Side-chain changes in a minibinder against thiamine-phosphate synthase

The target is thiamine-phosphate synthase from Pseudomonadota.

Target sequence: MANLPPALSKPFPHCPDRLGLYAVLPSAEWVEQVLDHGVRTVQLRRKSADSGDLKQEIERAVAAGAKHDAQLFINDHWQAAVRAGAYGVHLGQEDVDTADLNAIAEAGLRLGLSTHGYYEMLKALHFKPSYLALGAVFPTTTKVMPTAPQGLSRLARYVRLLDGIVPLVAIGGVNGSVLQQVLSTGVGSAAVVRAITEAPELTSAISALQQEFAR

Starting binder sequence: MSKEELEKKFKELLKKVEEGDGDPSVIEELLKVAAELSKVGGIDVSDPIDFKKVYYFYANLSEKLLERLAKILAEEFEEAIEEAEEEEEEE

Here is the predicted structure of the unmutated complex.
Amino acid sequence: MANLPPALSKPFPHCPDRLGLYAVLPSAEWVEQVLDHGVRTVQLRRKSADSGDLKQEIERAVAAGAKHDAQLFINDHWQAAVRAGAYGVHLGQEDVDTADLNAIAEAGLRLGLSTHGYYEMLKALHFKPSYLALGAVFPTTTKVMPTAPQGLSRLARYVRLLDGIVPLVAIGGVNGSVLQQVLSTGVGSAAVVRAITEAPELTSAISALQQEFAR
Amino acid sequence: MSKEELEKKFKELLKKVEEGDGDPSVIEELLKVAAELSKVGGIDVSDPIDFKKVYYFYANLSEKLLERLAKILAEEFEEAIEEAEEEEEEE
Repeated sequence: MANLPPALSKPFPHCPDRLGLYAVLPSAEWVEQVLDHGVRTVQLRRKSADSGDLKQEIERAVAAGAKHDAQLFINDHWQAAVRAGAYGVHLGQEDVDTADLNAIAEAGLRLGLSTHGYYEMLKALHFKPSYLALGAVFPTTTKVMPTAPQGLSRLARYVRLLDGIVPLVAIGGVNGSVLQQVLSTGVGSAAVVRAITEAPELTSAISALQQEFAR
Repeated sequence: MSKEELEKKFKELLKKVEEGDGDPSVIEELLKVAAELSKVGGIDVSDPIDFKKVYYFYANLSEKLLERLAKILAEEFEEAIEEAEEEEEEE
């Protein structure tokens, strides 16, 4: 995309070209613990819209991210993220069409976008986001997906398409057993949920995952 | 256009792209023919390749991205053609 979209008066700020291990976490408490273990790219993704004090939880996560100088993204709740001064927000296709993207950009927040195929990637590039997430790569039960799992061969094609244009994050069914294969596509980041939130021992799980990015 | 005519035209356009003819008009026509062929069951591609929607964004891509997209879609289309031909041989 050669120009800013007509509706944006300001580009989204950059994030690192390679985001590394990207932990997607259900609470501010999880964000604090995972940052304390040395992970530096995290997302706060509340599972229930009905749960308690959303504002306070976002503020807590943002404070933790700032303390660690981390790349912290707030999933979906862009108005609260803007008010809290978050590092960035992450939006899905349903939300990107309805959110006030200019307000997010004017507030200085990064924007991450979920994409599930060539059309969504090309549409997303129009907005010049801070990163694109590509998935689902493998079967997952964490989120209802709009497409069947796409696999490593198609992920590699997505990376060949977009390498050097925008930071990329692989997502969907990624765990320690497949992480090296995912990274062999050249993608600079992989997002994990259950590999961290369901790990029997957090320190060793994070260490093992981080080691794959160091190879 | 009949399914058979679409298949012939699609293969001709795909060959041009493979031979390095990345002219925007060739790519635009390839995407149009792929969309029509998909409607009549001439190729079976997954949801990640929405030919009609990809076509509508094609004209706004940078030259570098256009080149990459053309090569990658050619690979996707070649797989779809091979799978369809294998099914016909098995029948």

All structures and binding changes described here are computed predictions, not experimental observations.

The first variant makes the binder substitutions P48I/K53G/F57I. Loop residue P48 forms a backbone hydrogen bond with target Y118 and rests against target R154. On helix 3, K53 and F57 lie against target Y119, and F57 also reaches target K123. With these substitutions in place, the binder is predicted to bind better. The pose shifts: I48 lies against target Y118, G53 and I57 only graze the target, and binder K52 takes over from V54 at target Y119. Binder Y55 and Y56 reach the target's N-terminus. Less bulk on helix 3 may allow a better seating, though no substitution can be credited alone. This variant becomes the current lead.

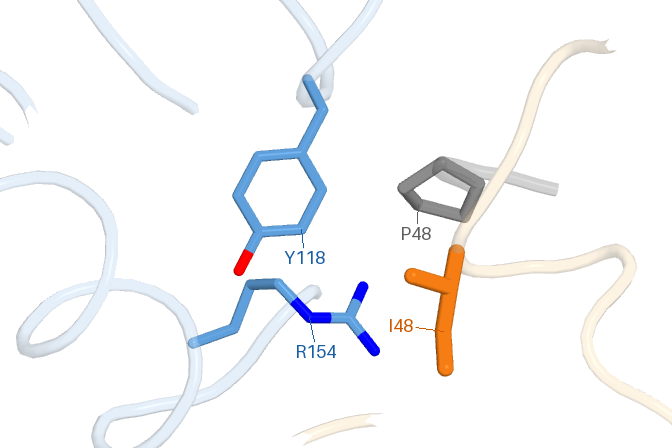
P48I near target Y118 and R154, with the old binder laid onto the new pose; in close-ups the old side chain is gray, the new one orange and target residues blue. Dashes in these pictures mark polar contacts in a single prediction; the text counts only contacts that most of the models share.

I72V alters a helix 4 residue that touches target Y118, R157, R160 and L161. The variant likely ranks above the current lead in predicted binding. Valine keeps target Y118 and R157 but gives up R160 and L161, and binder K52 leaves target Y119. Lost contacts do not explain a gain, but a side chain one carbon smaller may let the helix settle more comfortably. I72V is carried forward.

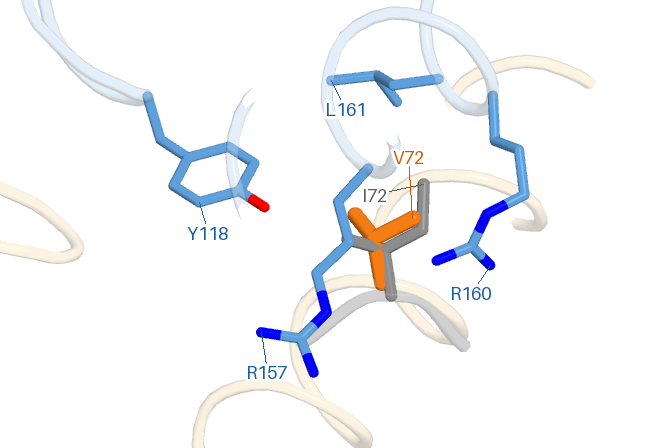
I72V with target Y118, R157, R160 and L161.

I57L/L61K changes I57 on helix 3 and L61 in the following loop, both resting on target L122. Should these substitutions be made, recognition of the target is expected to stay about the same. L57 only brushes target L122, K61 finds no lasting partner, and binder L69 loses L122 too. Binder Y56 moves onto that leucine and K52 returns to target Y119, which may compensate. The current lead stays.

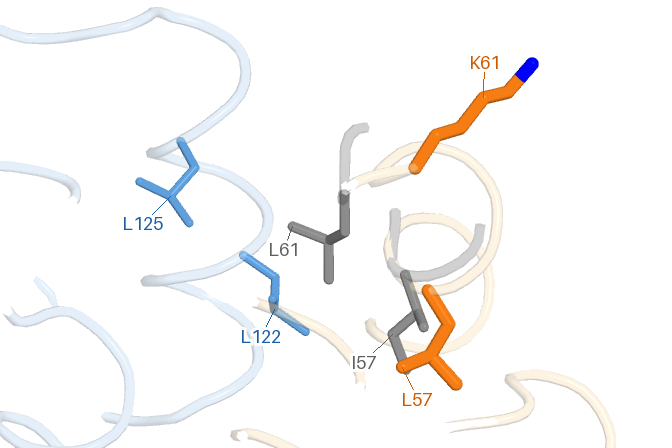
I57L/L61K with target L122 and L125.

In I48V/A59I/L65N, the outgoing I48 touches target Y118, A59 grazes target L4, and L65 on helix 4 covers target L161 and I165. The modelled binder binds much worse. V48 keeps target Y118 and I59 grazes target H126, while N65 keeps I165 but loses L161. Binder E76 also stops packing against target R154. A polar amide is a poor partner for aliphatic side chains, so L65N is a plausible cause, although it is not isolated. None is kept.

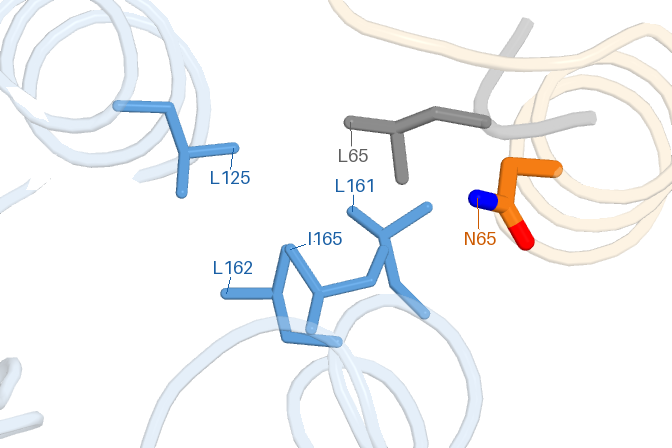
L65N with target L125, L161, L162 and I165.

E75Q/E76M replaces neighboring glutamates on helix 4. E75 forms salt bridges with target R157 and R160, while E76 pairs with target R154 and R157 and hydrogen-bonds to target Y118. This variant ranks far below the current lead in predicted binding. No reliable pose emerges, so its contacts cannot be read. Both replacements are neutral, suggesting that this arginine-rich patch needs negative charge opposite it. The glutamates stay.

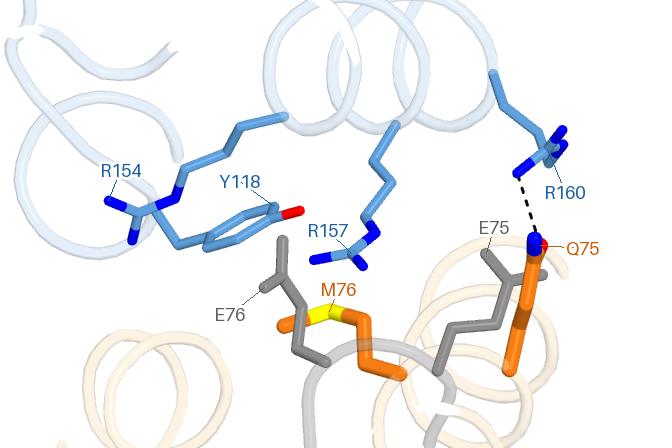
E75Q/E76M with target Y118, R154, R157 and R160.

L61Q/E76R changes the leucine on target L122 and the glutamate that engages target Y118, R154 and R157. Should both be replaced, recognition is predicted to deteriorate sharply. The binder again cannot be placed with confidence. An arginine facing target arginines would be expected to repel them, but L61Q may contribute as well. The pair is discarded.

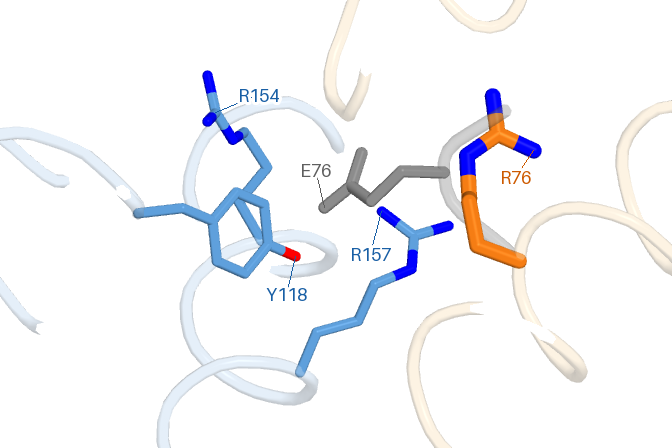
E76R with target Y118, R154 and R157.

Next comes V45L/Y55F/N60K. Loop residue V45 has no stable target contact; on helix 3, Y55 skims target A2 and N60 hydrogen-bonds to target H126. With these changes, the binder is predicted to bind worse. L45 and F55 have no lasting contacts, and K60 trades target H126 for L4. Binder D47 loses its salt bridge to target R154, which binder I48 now touches. The lost polar interactions may matter, but the cause cannot be separated out. The current lead is unchanged.

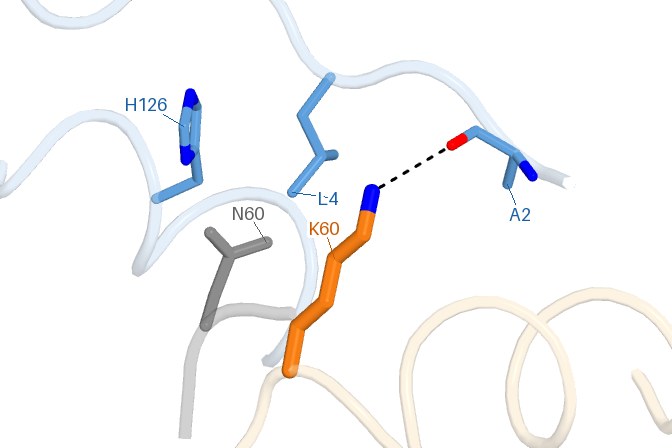
N60K with target A2, L4 and H126.

Y58I/A59P alters helix 3, where Y58 makes no stable contact and A59 only brushes target L4. In predicted binding, the variant likely ranks above the current lead. Neither new residue holds onto the target. Instead, binder V54 regains target Y119 and binder L65 reaches target L122. The salt bridge from binder D47 to target R154 disappears here too, so it seems dispensable. Proline restricts the backbone and may reshape the end of the helix, bringing nearby hydrophobic residues into better register. Both substitutions are carried forward.

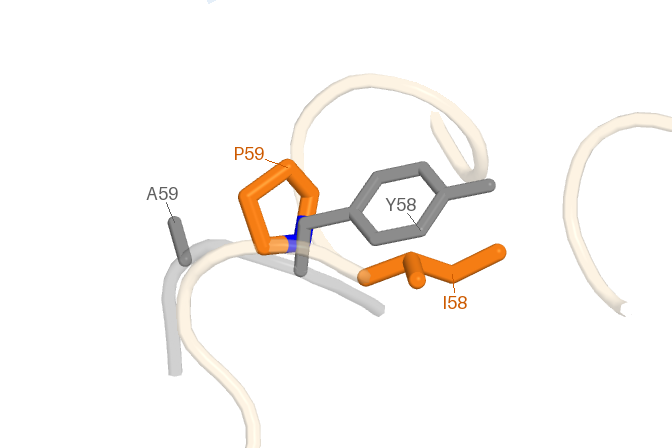
Y58I/A59P, with the old binder laid onto the new pose and no target residue near enough to draw.

E28K/V54I/N60Y follows. In the current lead, V54 rests on target Y119, while neither E28 on helix 2 nor N60 has a stable target contact. Should these substitutions be made, recognition is expected to improve. I54 spans target Y119 and L122, Y60 lies against target L4, and K28 remains out of contact. The larger side chains at 54 and 60 probably bury more nonpolar surface, though their shares are unknown. This variant becomes the current lead.

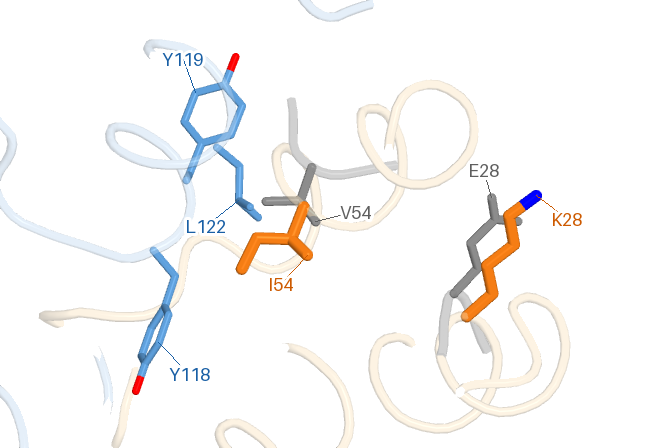
V54I and E28K, with target Y118, Y119 and L122.

Y56A/E86K replaces a helix 3 tyrosine that grazes target M1 and A2 and a helix 4 glutamate with no lasting contact. With both in place, the binder is predicted to bind about as well as before. A56 sits against the same target residues, and K86 finds no partner. Neither the ring nor the acid appears to contribute much. The current lead stays.

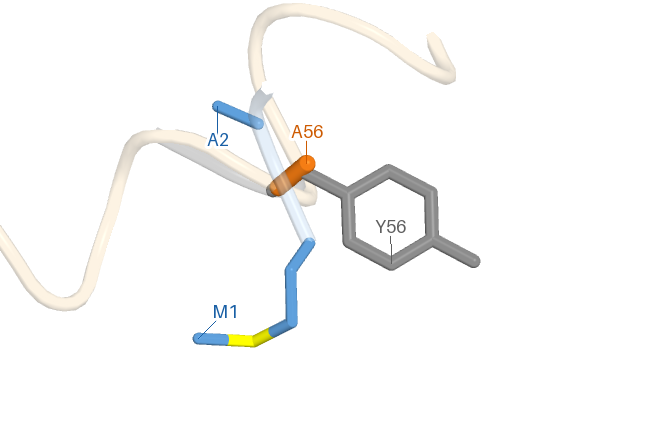
Y56A with target M1 and A2.

In I54N/R68H/L73V, the outgoing I54 covers target Y119 and L122. On helix 4, R68 lies against target L161 and hydrogen-bonds to the backbone of target L161 and D163, while L73 just reaches target Y118. The variant ranks far below the current lead in predicted binding. There is no trustworthy pose to inspect. Asparagine brings polarity to a hydrophobic contact, and histidine probably lacks the reach for arginine's hydrogen bonds, but the blame cannot be divided. None is kept.

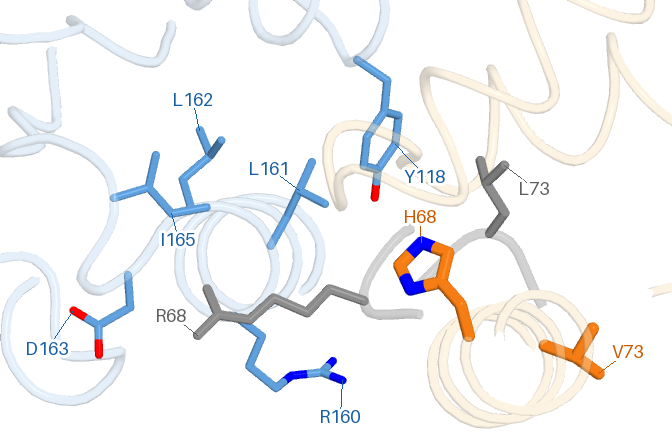
R68H and L73V with target Y118, R160, L161, L162, D163 and I165, the variant laid onto the earlier design's pose.

E76Y changes only the glutamate that bonds to target Y118, R154 and R157. Should it be made, recognition is predicted to fall steeply. Tyrosine lies against target R157 but makes neither the salt bridges nor the hydrogen bond. Binder I48 loses target R154, and binder I49 loses target Y118. Binder D47 now pairs with both arginines, yet does not rescue the variant, which suggests that the placement of the carboxylate matters as well as its charge. E76 stays.

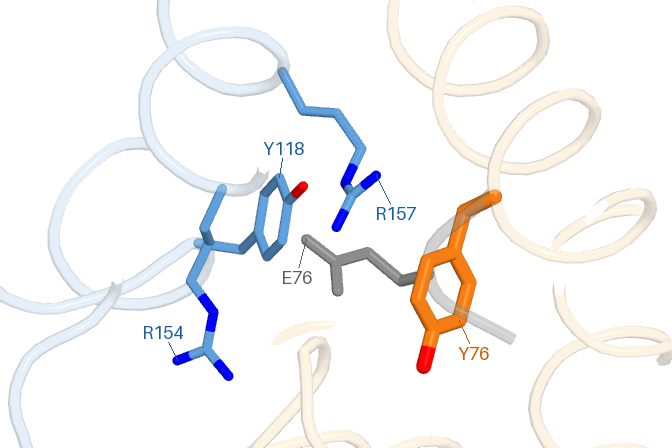
E76Y with target Y118, R154 and R157.

I57Y/L69H/V72I changes three aliphatic residues: I57 touches target L122 and K123, L69 on helix 4 touches target L122 and L161, and V72 touches target Y118 and R157. With this set in place, the binder is predicted to bind much worse. Y57 adds target Y119, H69 hydrogen-bonds to target Y118 but leaves L122, and I72 moves to target R160 and L161. Binder I54 loses target Y119 and binder L61 loses target L122. Extra bulk and a polar ring may disrupt the hydrophobic fit, consistent with the earlier preference for valine at 72. The variant is set aside.

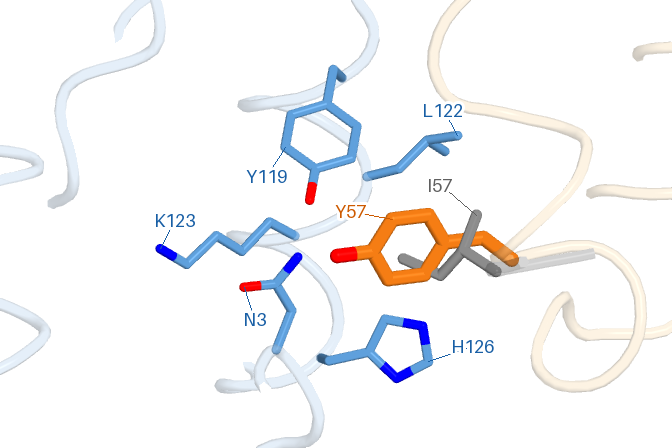
I57Y with target N3, Y119, L122, K123 and H126.

E76R now appears alone, replacing the glutamate held by target Y118, R154 and R157. It ranks far below the current lead in predicted binding. R76 puts positive charge close to target R157, the salt bridges and hydrogen bond vanish, and binder I48 and I49 lose the same contacts as with tyrosine. Repulsion may add to the damage, but since neutral replacements also fare badly, losing the carboxylate is the likely common cause. E76 is retained.

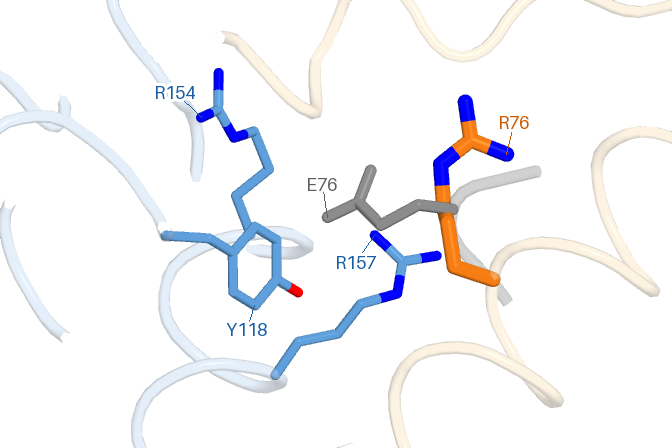
E76R with target Y118, R154 and R157.

L61R replaces the loop leucine on target L122. Should it be made, recognition is expected to deteriorate greatly. Arginine turns to target H126, and binder L65 also loses target L122, leaving that hydrophobic residue less covered. Charge alone is an unconvincing explanation, because lysine was tolerated here alongside I57L in an earlier lead. Binder Y56 moved onto target L122 then, and no such compensation appears now. L61 stays.

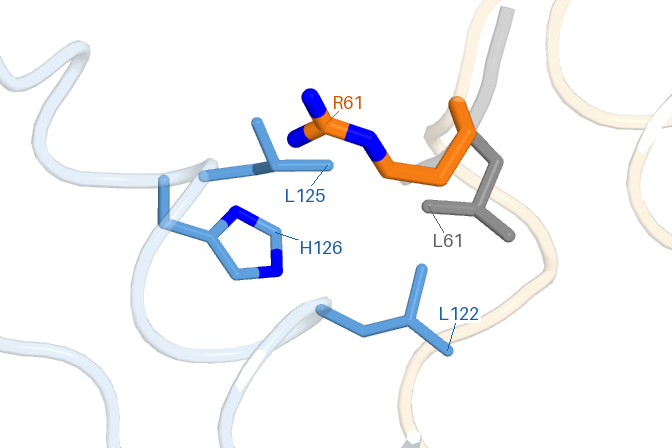
L61R with target L122, L125 and H126.

L61A/L69V shortens two leucines that touch target L122, with L69 also touching target L161. With both in place, the modelled binder binds far worse. A61 has no lasting contact and V69 keeps only target L161. The pose shifts, giving binder D47 and D50 new polar contacts but pulling I48, I49 and I54 off target R154, Y118 and Y119, respectively. The shorter side chains probably cannot fill the space around target L122. Neither is kept.

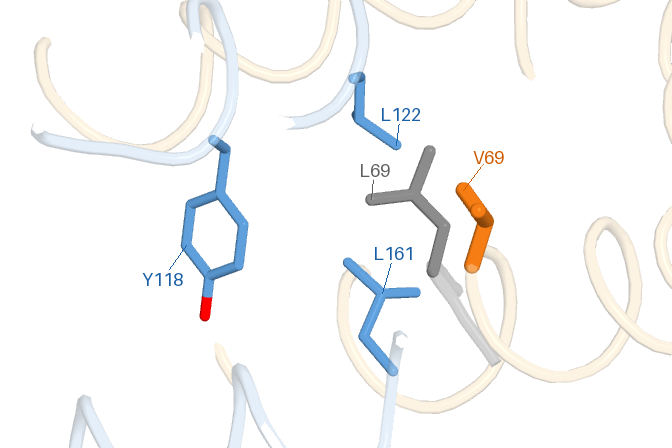
L69V with target Y118, L122 and L161.

R68I replaces the arginine that rests on target L161 and hydrogen-bonds to the backbone of target L161 and D163. The variant ranks far below the current lead in predicted binding. Isoleucine makes no stable contact, and the pose shifts, costing binder I48, I49 and I57 contacts as well. A short hydrocarbon side chain cannot donate hydrogen bonds to backbone carbonyls, so arginine's reach and polar tip probably help hold the whole binder in position. R68 stays.

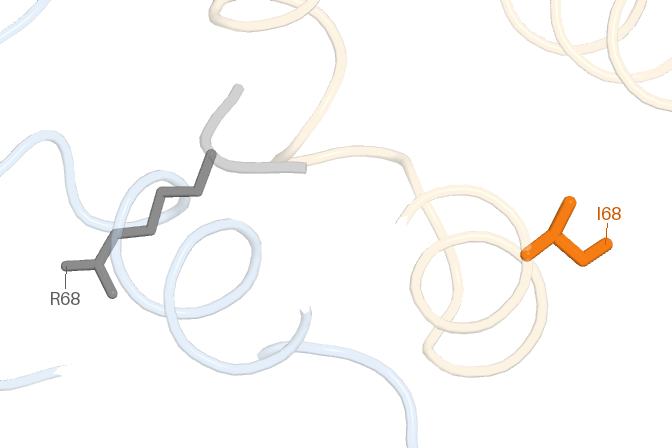
R68I, with the old binder laid onto the new pose and no target residue near enough to draw.

The best design overall carries E28K/P48I/K53G/V54I/F57I/Y58I/A59P/N60Y/I72V. It is predicted to bind far better than the starting binder, and its interface is modelled with confidence.

Final binder sequence: MSKEELEKKFKELLKKVEEGDGDPSVIKELLKVAAELSKVGGIDVSDIIDFKGIYYIIPYLSEKLLERLAKVLAEEFEEAIEEAEEEEEEE

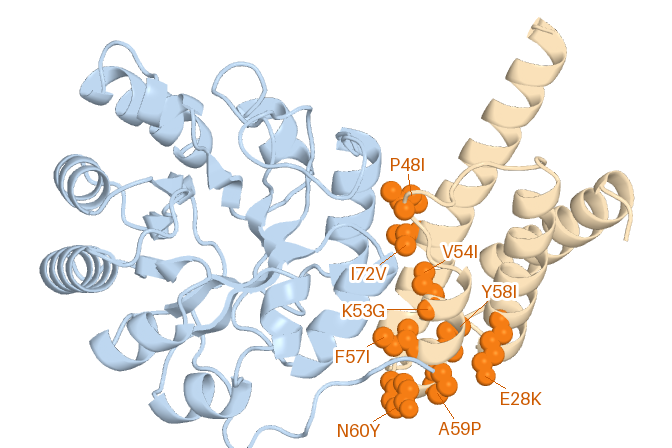
The whole final complex, with the target pale blue, the binder pale orange and side chains that differ from the start as orange spheres.

Against this target, the predictions favor a close aliphatic fit bordered by well-placed charges. Binder I48 and I49 cover target Y118, while I54, I57, L61, L65 and L69 spread across target Y119, L122 and L161, and Y60 reaches target L4. Valine suits binder position 72 better than isoleucine. Target R154, R157 and R160 call for acidic partners, most clearly glutamate at binder position 76, supported by E75 and E79. The target backbone at L161 and D163 favors the long hydrogen-bond donor supplied by binder R68.

The predictions argue against removing or reversing the charge at 76, shortening R68, or uncovering target L122 without compensation. Polar replacements at 54, 65 and 69 also look risky, though each was tried only in combination. Binder positions 56 and 86 appear more forgiving.